Designing a minibinder against 4-carboxymuconolactone decarboxylase

The target is a bacterial 4-carboxymuconolactone decarboxylase, an enzyme associated with the breakdown of aromatic compounds.

Target sequence: MTEGEAMSDSNRRARGAAMLQKVYAGIVPVPPEGKSAFADLMLEQLFAEVWTREALSVRDRRLLTMGVIAALGETNTWGIQVRAALANGELTAEQAREALIHLAQYAGYPRASGLLPVTEEAIAAANDAKS

The binder is a helical protein of 88 residues.

Starting sequence: SLRKVTRERIKEAAYRLMEDAESEELVWDAYKVYSFAANNPQASLRDLEEALRLARAFAAAGSPEETRRAVRNFSRFLEDYERRKRAR

Folding the sequences together gives this model.
Amino acid sequence: MTEGEAMSDSNRRARGAAMLQKVYAGIVPVPPEGKSAFADLMLEQLFAEVWTREALSVRDRRLLTMGVIAALGETNTWGIQVRAALANGELTAEQAREALIHLAQYAGYPRASGLLPVTEEAIAAANDAKS
Amino acid sequence: SLRKVTRERIKEAAYRLMEDAESEELVWDAYKVYSFAANNPQASLRDLEEALRLARAFAAAGSPEETRRAVRNFSRFLEDYERRKRAR
Repeated sequence: MTEGEAMSDSNRRARGAAMLQKVYAGIVPVPPEGKSAFADLMLEQLFAEVWTREALSVRDRRLLTMGVIAALGETNTWGIQVRAALANGELTAEQAREALIHLAQYAGYPRASGLLPVTEEAIAAANDAKS
Repeated sequence: SLRKVTRERIKEAAYRLMEDAESEELVWDAYKVYSFAANNPQASLRDLEEALRLARAFAAAGSPEETRRAVRNFSRFLEDYERRKRAR
């Protein structure tokens, strides 16, 4: 008997950790196992079972996630997405700026404008990494 | 670069704090330290050096009271940093 797809939380968590590292280009740490039920569930469910589904690519899922983040106005989280998208080659700098332009139309300029400096900071950091 | 090296030292100290944490609250307190270094690529060397000093004080805390003080000190640093960042 395999410890099977349904029986091993540690195997599922490990898949989640690998996916988290892929999605965020190593920027976001994998919290140590067993220290936070929130983190363990997030890795086991969101990253192991949703991000891994093939119907949408990581890039497509990131763009959807960025839409939610822009609507909430979460500046630090937005910066992580842009940095990861640039590092993974999912978006160019021009495309990252275009994503913000597009999302501002739906999220509203007051909320979205706080994301502009964060976007430029992420682009600048990506350019420094190439130096 | 000195900024890159300092950033990595902050991240290493923070991850060790997560591993050593005795409560879930402390895991997330340590995560905030890591997140500062990871999420602020334009942070100045001065700010990175201060964050490292505070992270090391958190790591060196030898009692619950020292730990609470270290967490408060880092939180205060973050609040000040965010205020300065918005004023730019």

The site on the target includes a loop from Ile27 to Ser36, with three prolines along it, and helical surfaces bearing Asn76, Ile80, Arg83, Glu121, Ala125 and Asp128. All structures and binding effects described here come from computation, and none has been checked by experiment. Each variant is made from, and compared with, the best design so far, called the template.

1. Binder Glu24 to Leu is expected to give a much weaker binder. In the template this helix 2 glutamate rests against target Ser36 and forms a hydrogen bond with it. With leucine, the complex cannot be modeled reliably. A hydrocarbon side chain cannot accept a hydrogen bond, which may account for the loss. Glu24 stays.

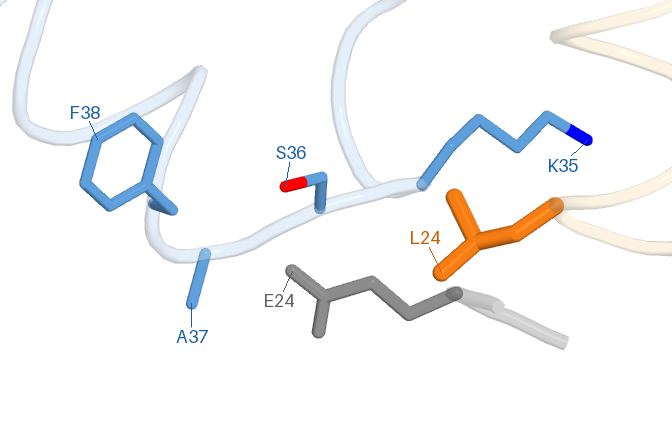
Glu24 to Leu beside target Lys35, Ser36, Ala37 and Phe38, with the old side chain in gray, the new one in orange and target residues in blue. Throughout, dashed lines are the polar contacts of just the one model drawn; a bond that most other predictions lack is treated as absent in the text.

2. With binder Ser44 to Glu, predicted binding is essentially unchanged. Neither side chain at this loop position makes a lasting contact with the target, so the added charge appears to have no partner there. The template keeps serine.

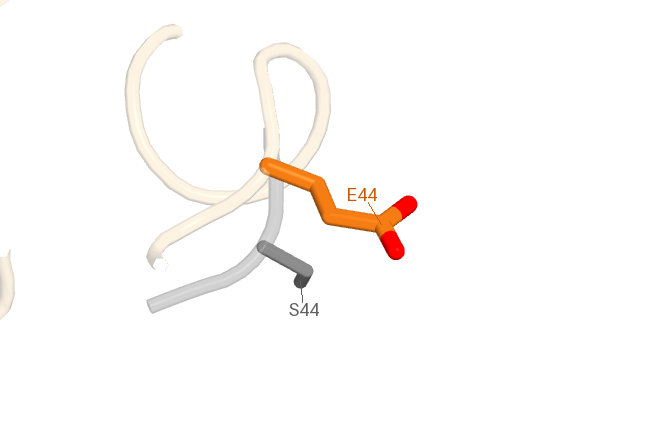
Ser44 to Glu, with no target residue near enough to show.

3. Changing binder Tyr15 to Lys is expected to make a weaker binder. The tyrosine, in helix 1, lies against target Pro29, Val30 and Pro32 and hydrogen bonds to the Val30 backbone. The lysine variant has no dependable placement on the target. Aromatic rings fit well against prolines, and a flexible, charged chain is probably a poor replacement. Tyr15 is retained.

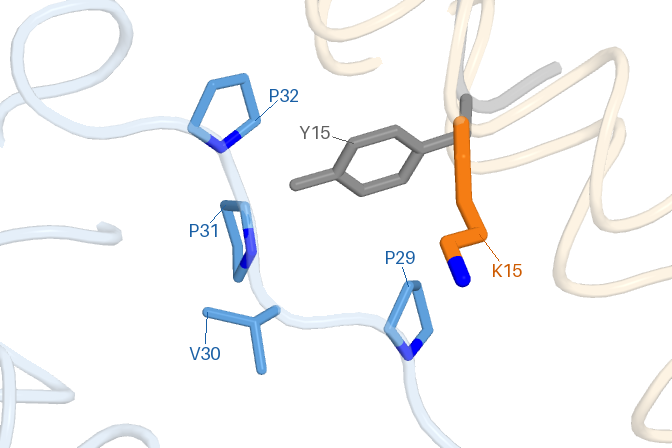
Tyr15 to Lys next to target Pro29, Val30, Pro31 and Pro32.

4. The variant with binder Gln42 to Met is expected to be a stronger binder. Both residues, in the loop after helix 2, lean on target Glu121, so the contacts alone do not explain the gain. One possibility is that methionine suits the nonpolar stem of the glutamate better than an amide does. This variant becomes the template.

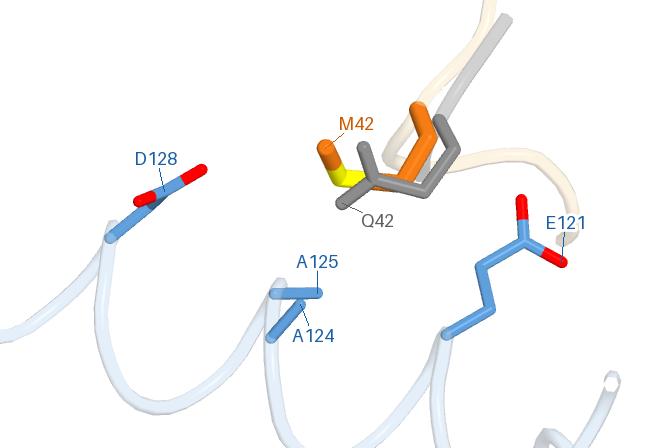
Gln42 to Met near target Glu121, Ala124, Ala125 and Asp128.

5. Binder Val71 to Ile leaves expected binding about where it was. This helix 4 position has no persistent contact with the target before or after, and the extra methylene group brings no evident benefit. Valine remains.

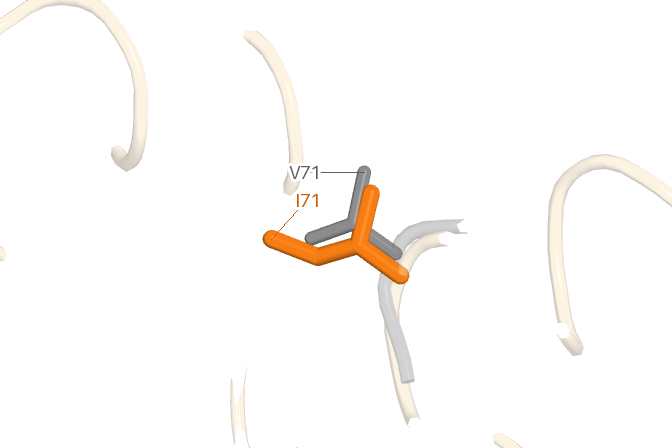
Val71 to Ile, with no target residue close enough to be drawn.

6. A stronger binder is expected from Val27 to Phe, in the binder's helix 2. Valine touches target Lys35, while phenylalanine also reaches Pro31 and Ser36. The broad ring plausibly covers more of the loop, meeting both a proline and the hydrocarbon part of the lysine. Elsewhere, binder Met42 gains contact with target Ala125, and binder Trp28 loses contact with target Ala39. Phe27 joins Met42 in the template.

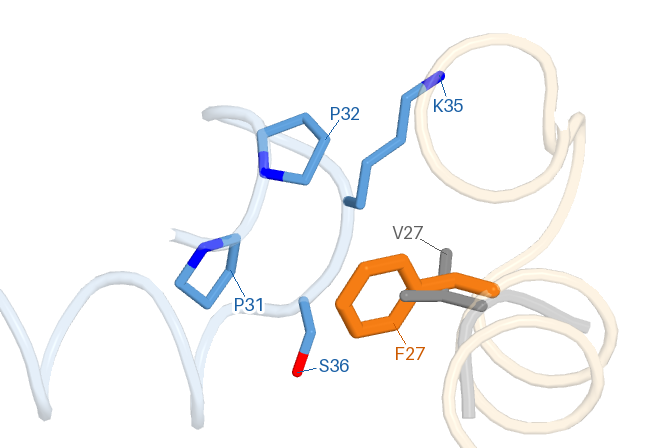
Val27 to Phe beside target Pro31, Pro32, Lys35 and Ser36.

7. Binder Tyr34 to His is expected to bind about as well as the template. Either ring sits against target Pro29 from helix 2, suggesting that a smaller, more polar ring can serve here. With nothing gained, tyrosine is kept.

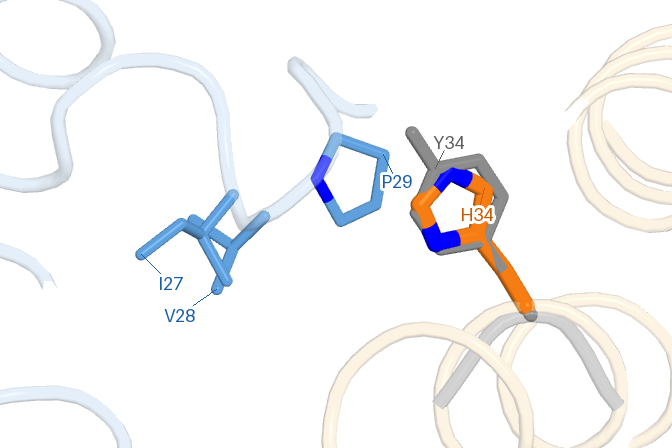
Tyr34 to His near target Ile27, Val28 and Pro29.

8. Replacing binder Ser75 with Asn makes no appreciable difference to the prediction. Neither small polar residue engages the target consistently from this part of helix 4. The substitution is not carried forward.

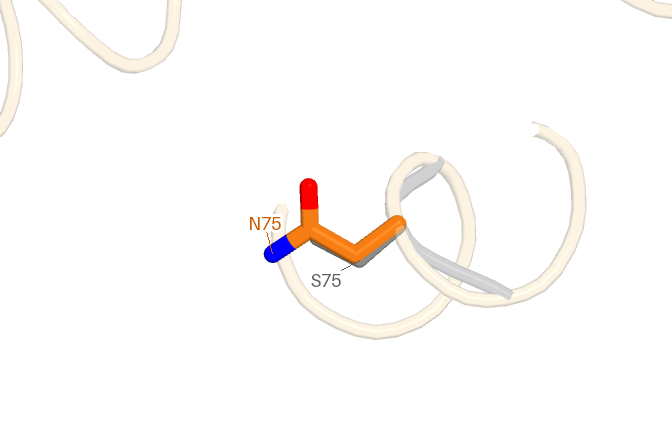
Ser75 to Asn, with no target residue within drawing range.

9. Binder Phe27 to Asp is expected to be a far weaker binder. The ring that spanned target Pro31, Lys35 and Ser36 is gone, and no trustworthy arrangement of the complex emerges. A negative charge near Lys35 might look attractive, but the result suggests that covering this surface matters more than offering it a charge. Phe27 stays.

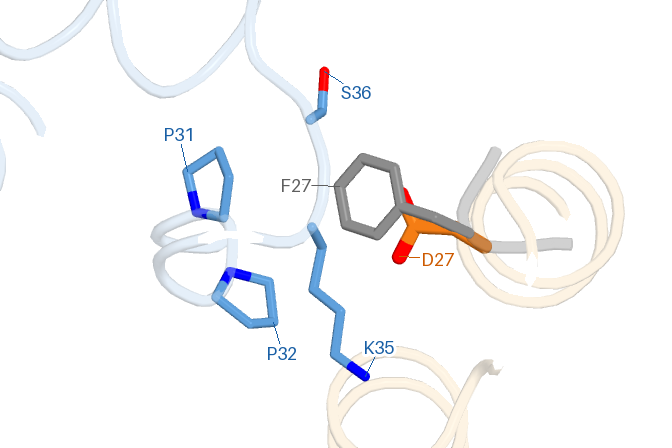
Phe27 to Asp beside target Pro31, Pro32, Lys35 and Ser36.

10. For binder Glu19 to Thr, the expected strength of binding is much the same. Threonine gives up the contact with target Pro32, but the hydrogen bond from this helix 1 residue's backbone to target Lys35 survives. A main-chain bond needs no particular side chain, which may explain the tolerance. The template keeps Glu19.

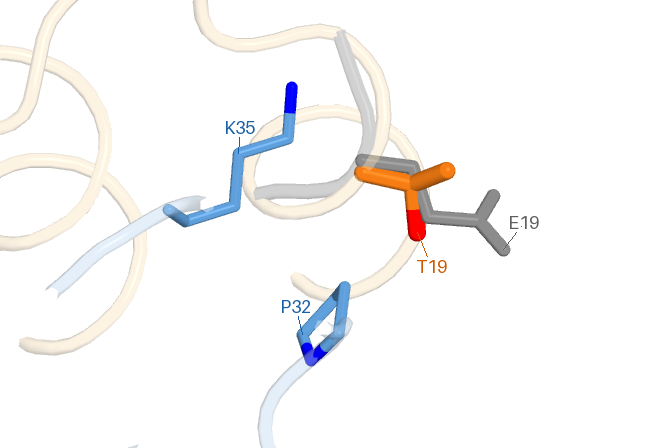
Glu19 to Thr near target Pro32 and Lys35.

11. A much weaker binder is expected when binder Tyr15 changes to Gln. Glutamine preserves the hydrogen bond to the target's Val30 backbone but loses the contacts with Pro29 and Pro32. Elsewhere, binder Arg7 approaches the similarly charged target Arg83, and binder Tyr34 meets target Val28. Together with the lysine variant, this suggests that position 15 needs its ring against the prolines and that the hydrogen bond alone is insufficient. Tyrosine remains.

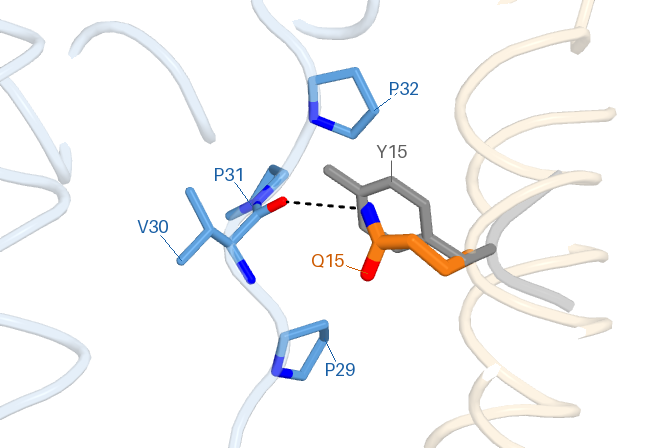
Tyr15 to Gln next to target Pro29, Val30, Pro31 and Pro32.

12. Binder Met18 to Leu is expected to be neither stronger nor weaker to any real degree. Both nonpolar side chains contact target Pro29 and Pro32 from helix 1. Binder Arg7 again lies near target Arg83, and binder Tyr34 against target Val28, so those shifts are unlikely to explain the loss in variant 11. Met18 is retained.

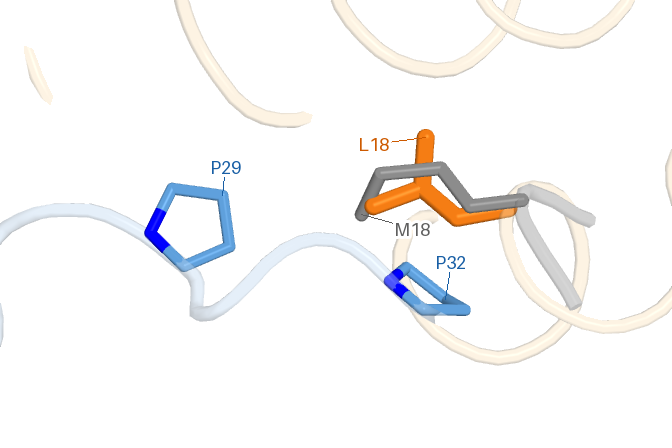
Met18 to Leu beside target Pro29 and Pro32.

13. With binder Glu24 to Gln, the design is expected to be a far weaker binder. Glutamine only grazes target Lys35 and Ser36, and the hydrogen bond to Ser36 disappears. Since glutamine is close to glutamate in shape, and leucine also fares badly, the charged carboxylate seems to be what matters, perhaps as the stronger hydrogen bond acceptor. Glu24 stays.

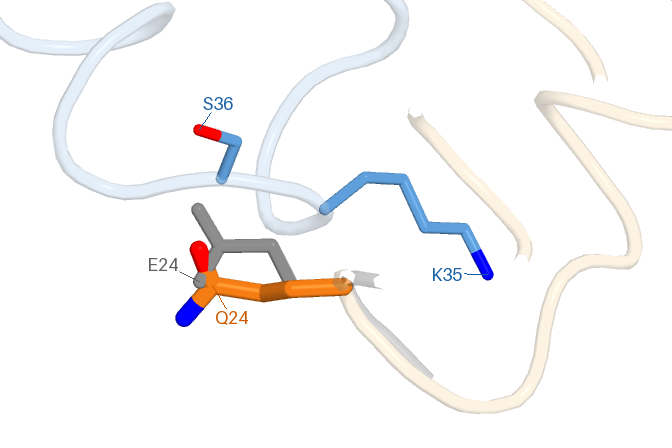
Glu24 to Gln near target Lys35 and Ser36.

14. Binder Glu82 to Gly has little effect on predicted binding. The helix 4 glutamate just brushes target Asn76, and glycine makes no sustained contact. So marginal an interaction apparently contributes little. The template is unchanged.

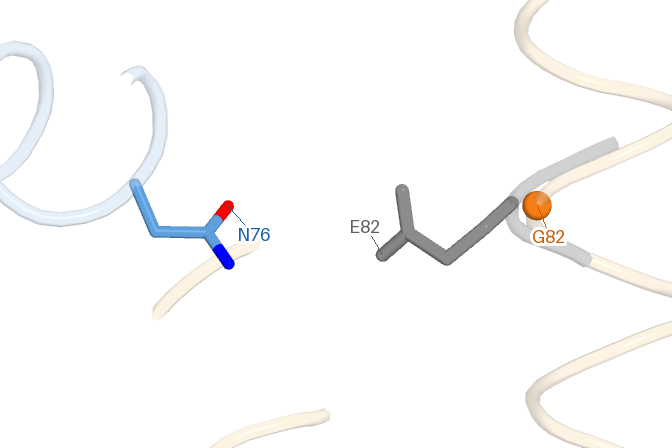
Glu82 to Gly near target Asn76.

15. Binder Phe27 to Ile is expected to give a much weaker binder. The phenylalanine's contacts with target Pro31, Lys35 and Ser36 give way to a complex too uncertain to interpret. Being hydrophobic is evidently not enough, and the ring's flat shape and reach probably matter. The contacts do not explain why the similar valine supported a defined complex when isoleucine does not. Phenylalanine is kept.

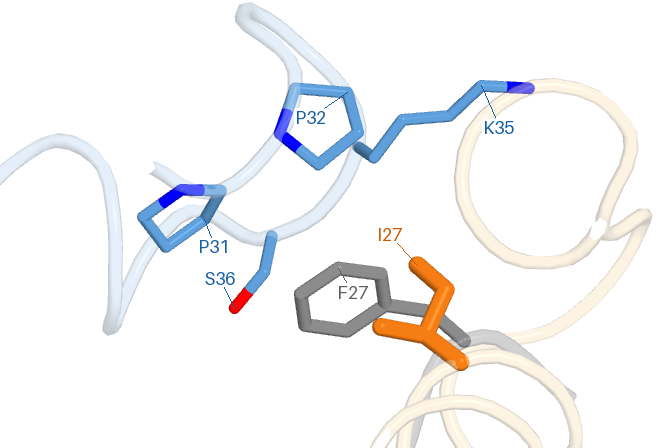
Phe27 to Ile beside target Pro31, Pro32, Lys35 and Ser36.

16. The variant with binder Ala37 to Val is expected to be a stronger binder. Neither residue at this helix 2 position holds a contact with the target. Binder Tyr34 gains target Val28 and binder Arg7 nears target Arg83, but both shifts also occur in variants 11 and 12 without a gain. Valine may act indirectly through the binder's own packing, though the contacts leave the cause open. This variant becomes the template.

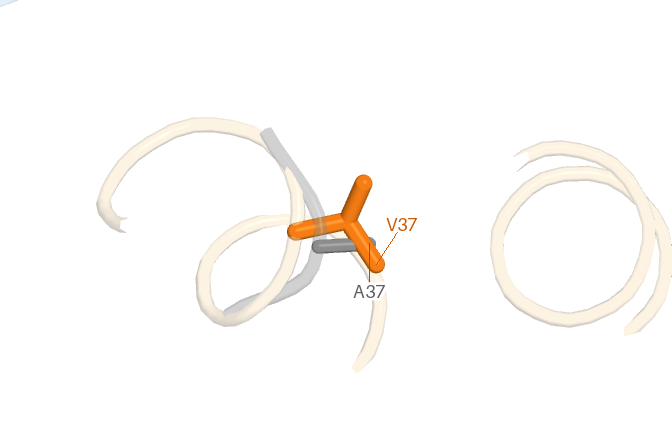
Ala37 to Val, with no target residue near enough to show.

The best design overall combines Gln42 to Met, Val27 to Phe and Ala37 to Val. It is expected to be a much stronger binder than the starting design, and its interface is modeled with confidence.

Final sequence: SLRKVTRERIKEAAYRLMEDAESEELFWDAYKVYSFVANNPMASLRDLEEALRLARAFAAAGSPEETRRAVRNFSRFLEDYERRKRAR

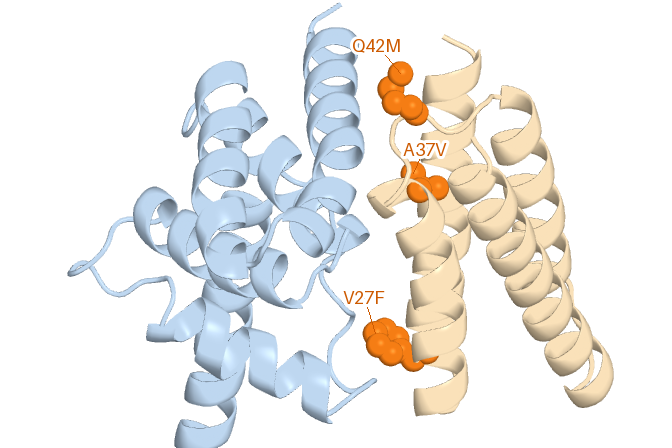
The whole final complex, with the target in pale blue, the binder in pale orange and side chains that differ from the start as orange spheres.

The predictions favor a binder that covers the target's proline-rich loop with rings and nonpolar side chains. Binder position 15 is best as tyrosine, which meets target Pro29 and Pro32 while bonding to the Val30 backbone. Position 27 favors phenylalanine across target Pro31, Lys35 and Ser36, and position 24 favors glutamate for its hydrogen bond to Ser36. The surrounding positions allow more freedom, with methionine or leucine at 18, tyrosine or histidine at 34, and glutamate or threonine at 19.

On the helical side of the site, the predictions favor methionine at binder position 42, against target Glu121 and Ala125, along with valine at 37 for reasons that remain unclear. The final model also has a salt bridge between binder Arg3 and target Asp128, and a hydrogen bond from the binder's Ala38 backbone to target Arg83, though no variant tests either. The substitutions to avoid are lysine or glutamine at 15, leucine or glutamine at 24, and aspartate or isoleucine at 27. Those tried at 44, 71, 75 and 82, which have little or no contact with the target, offer no predicted advantage.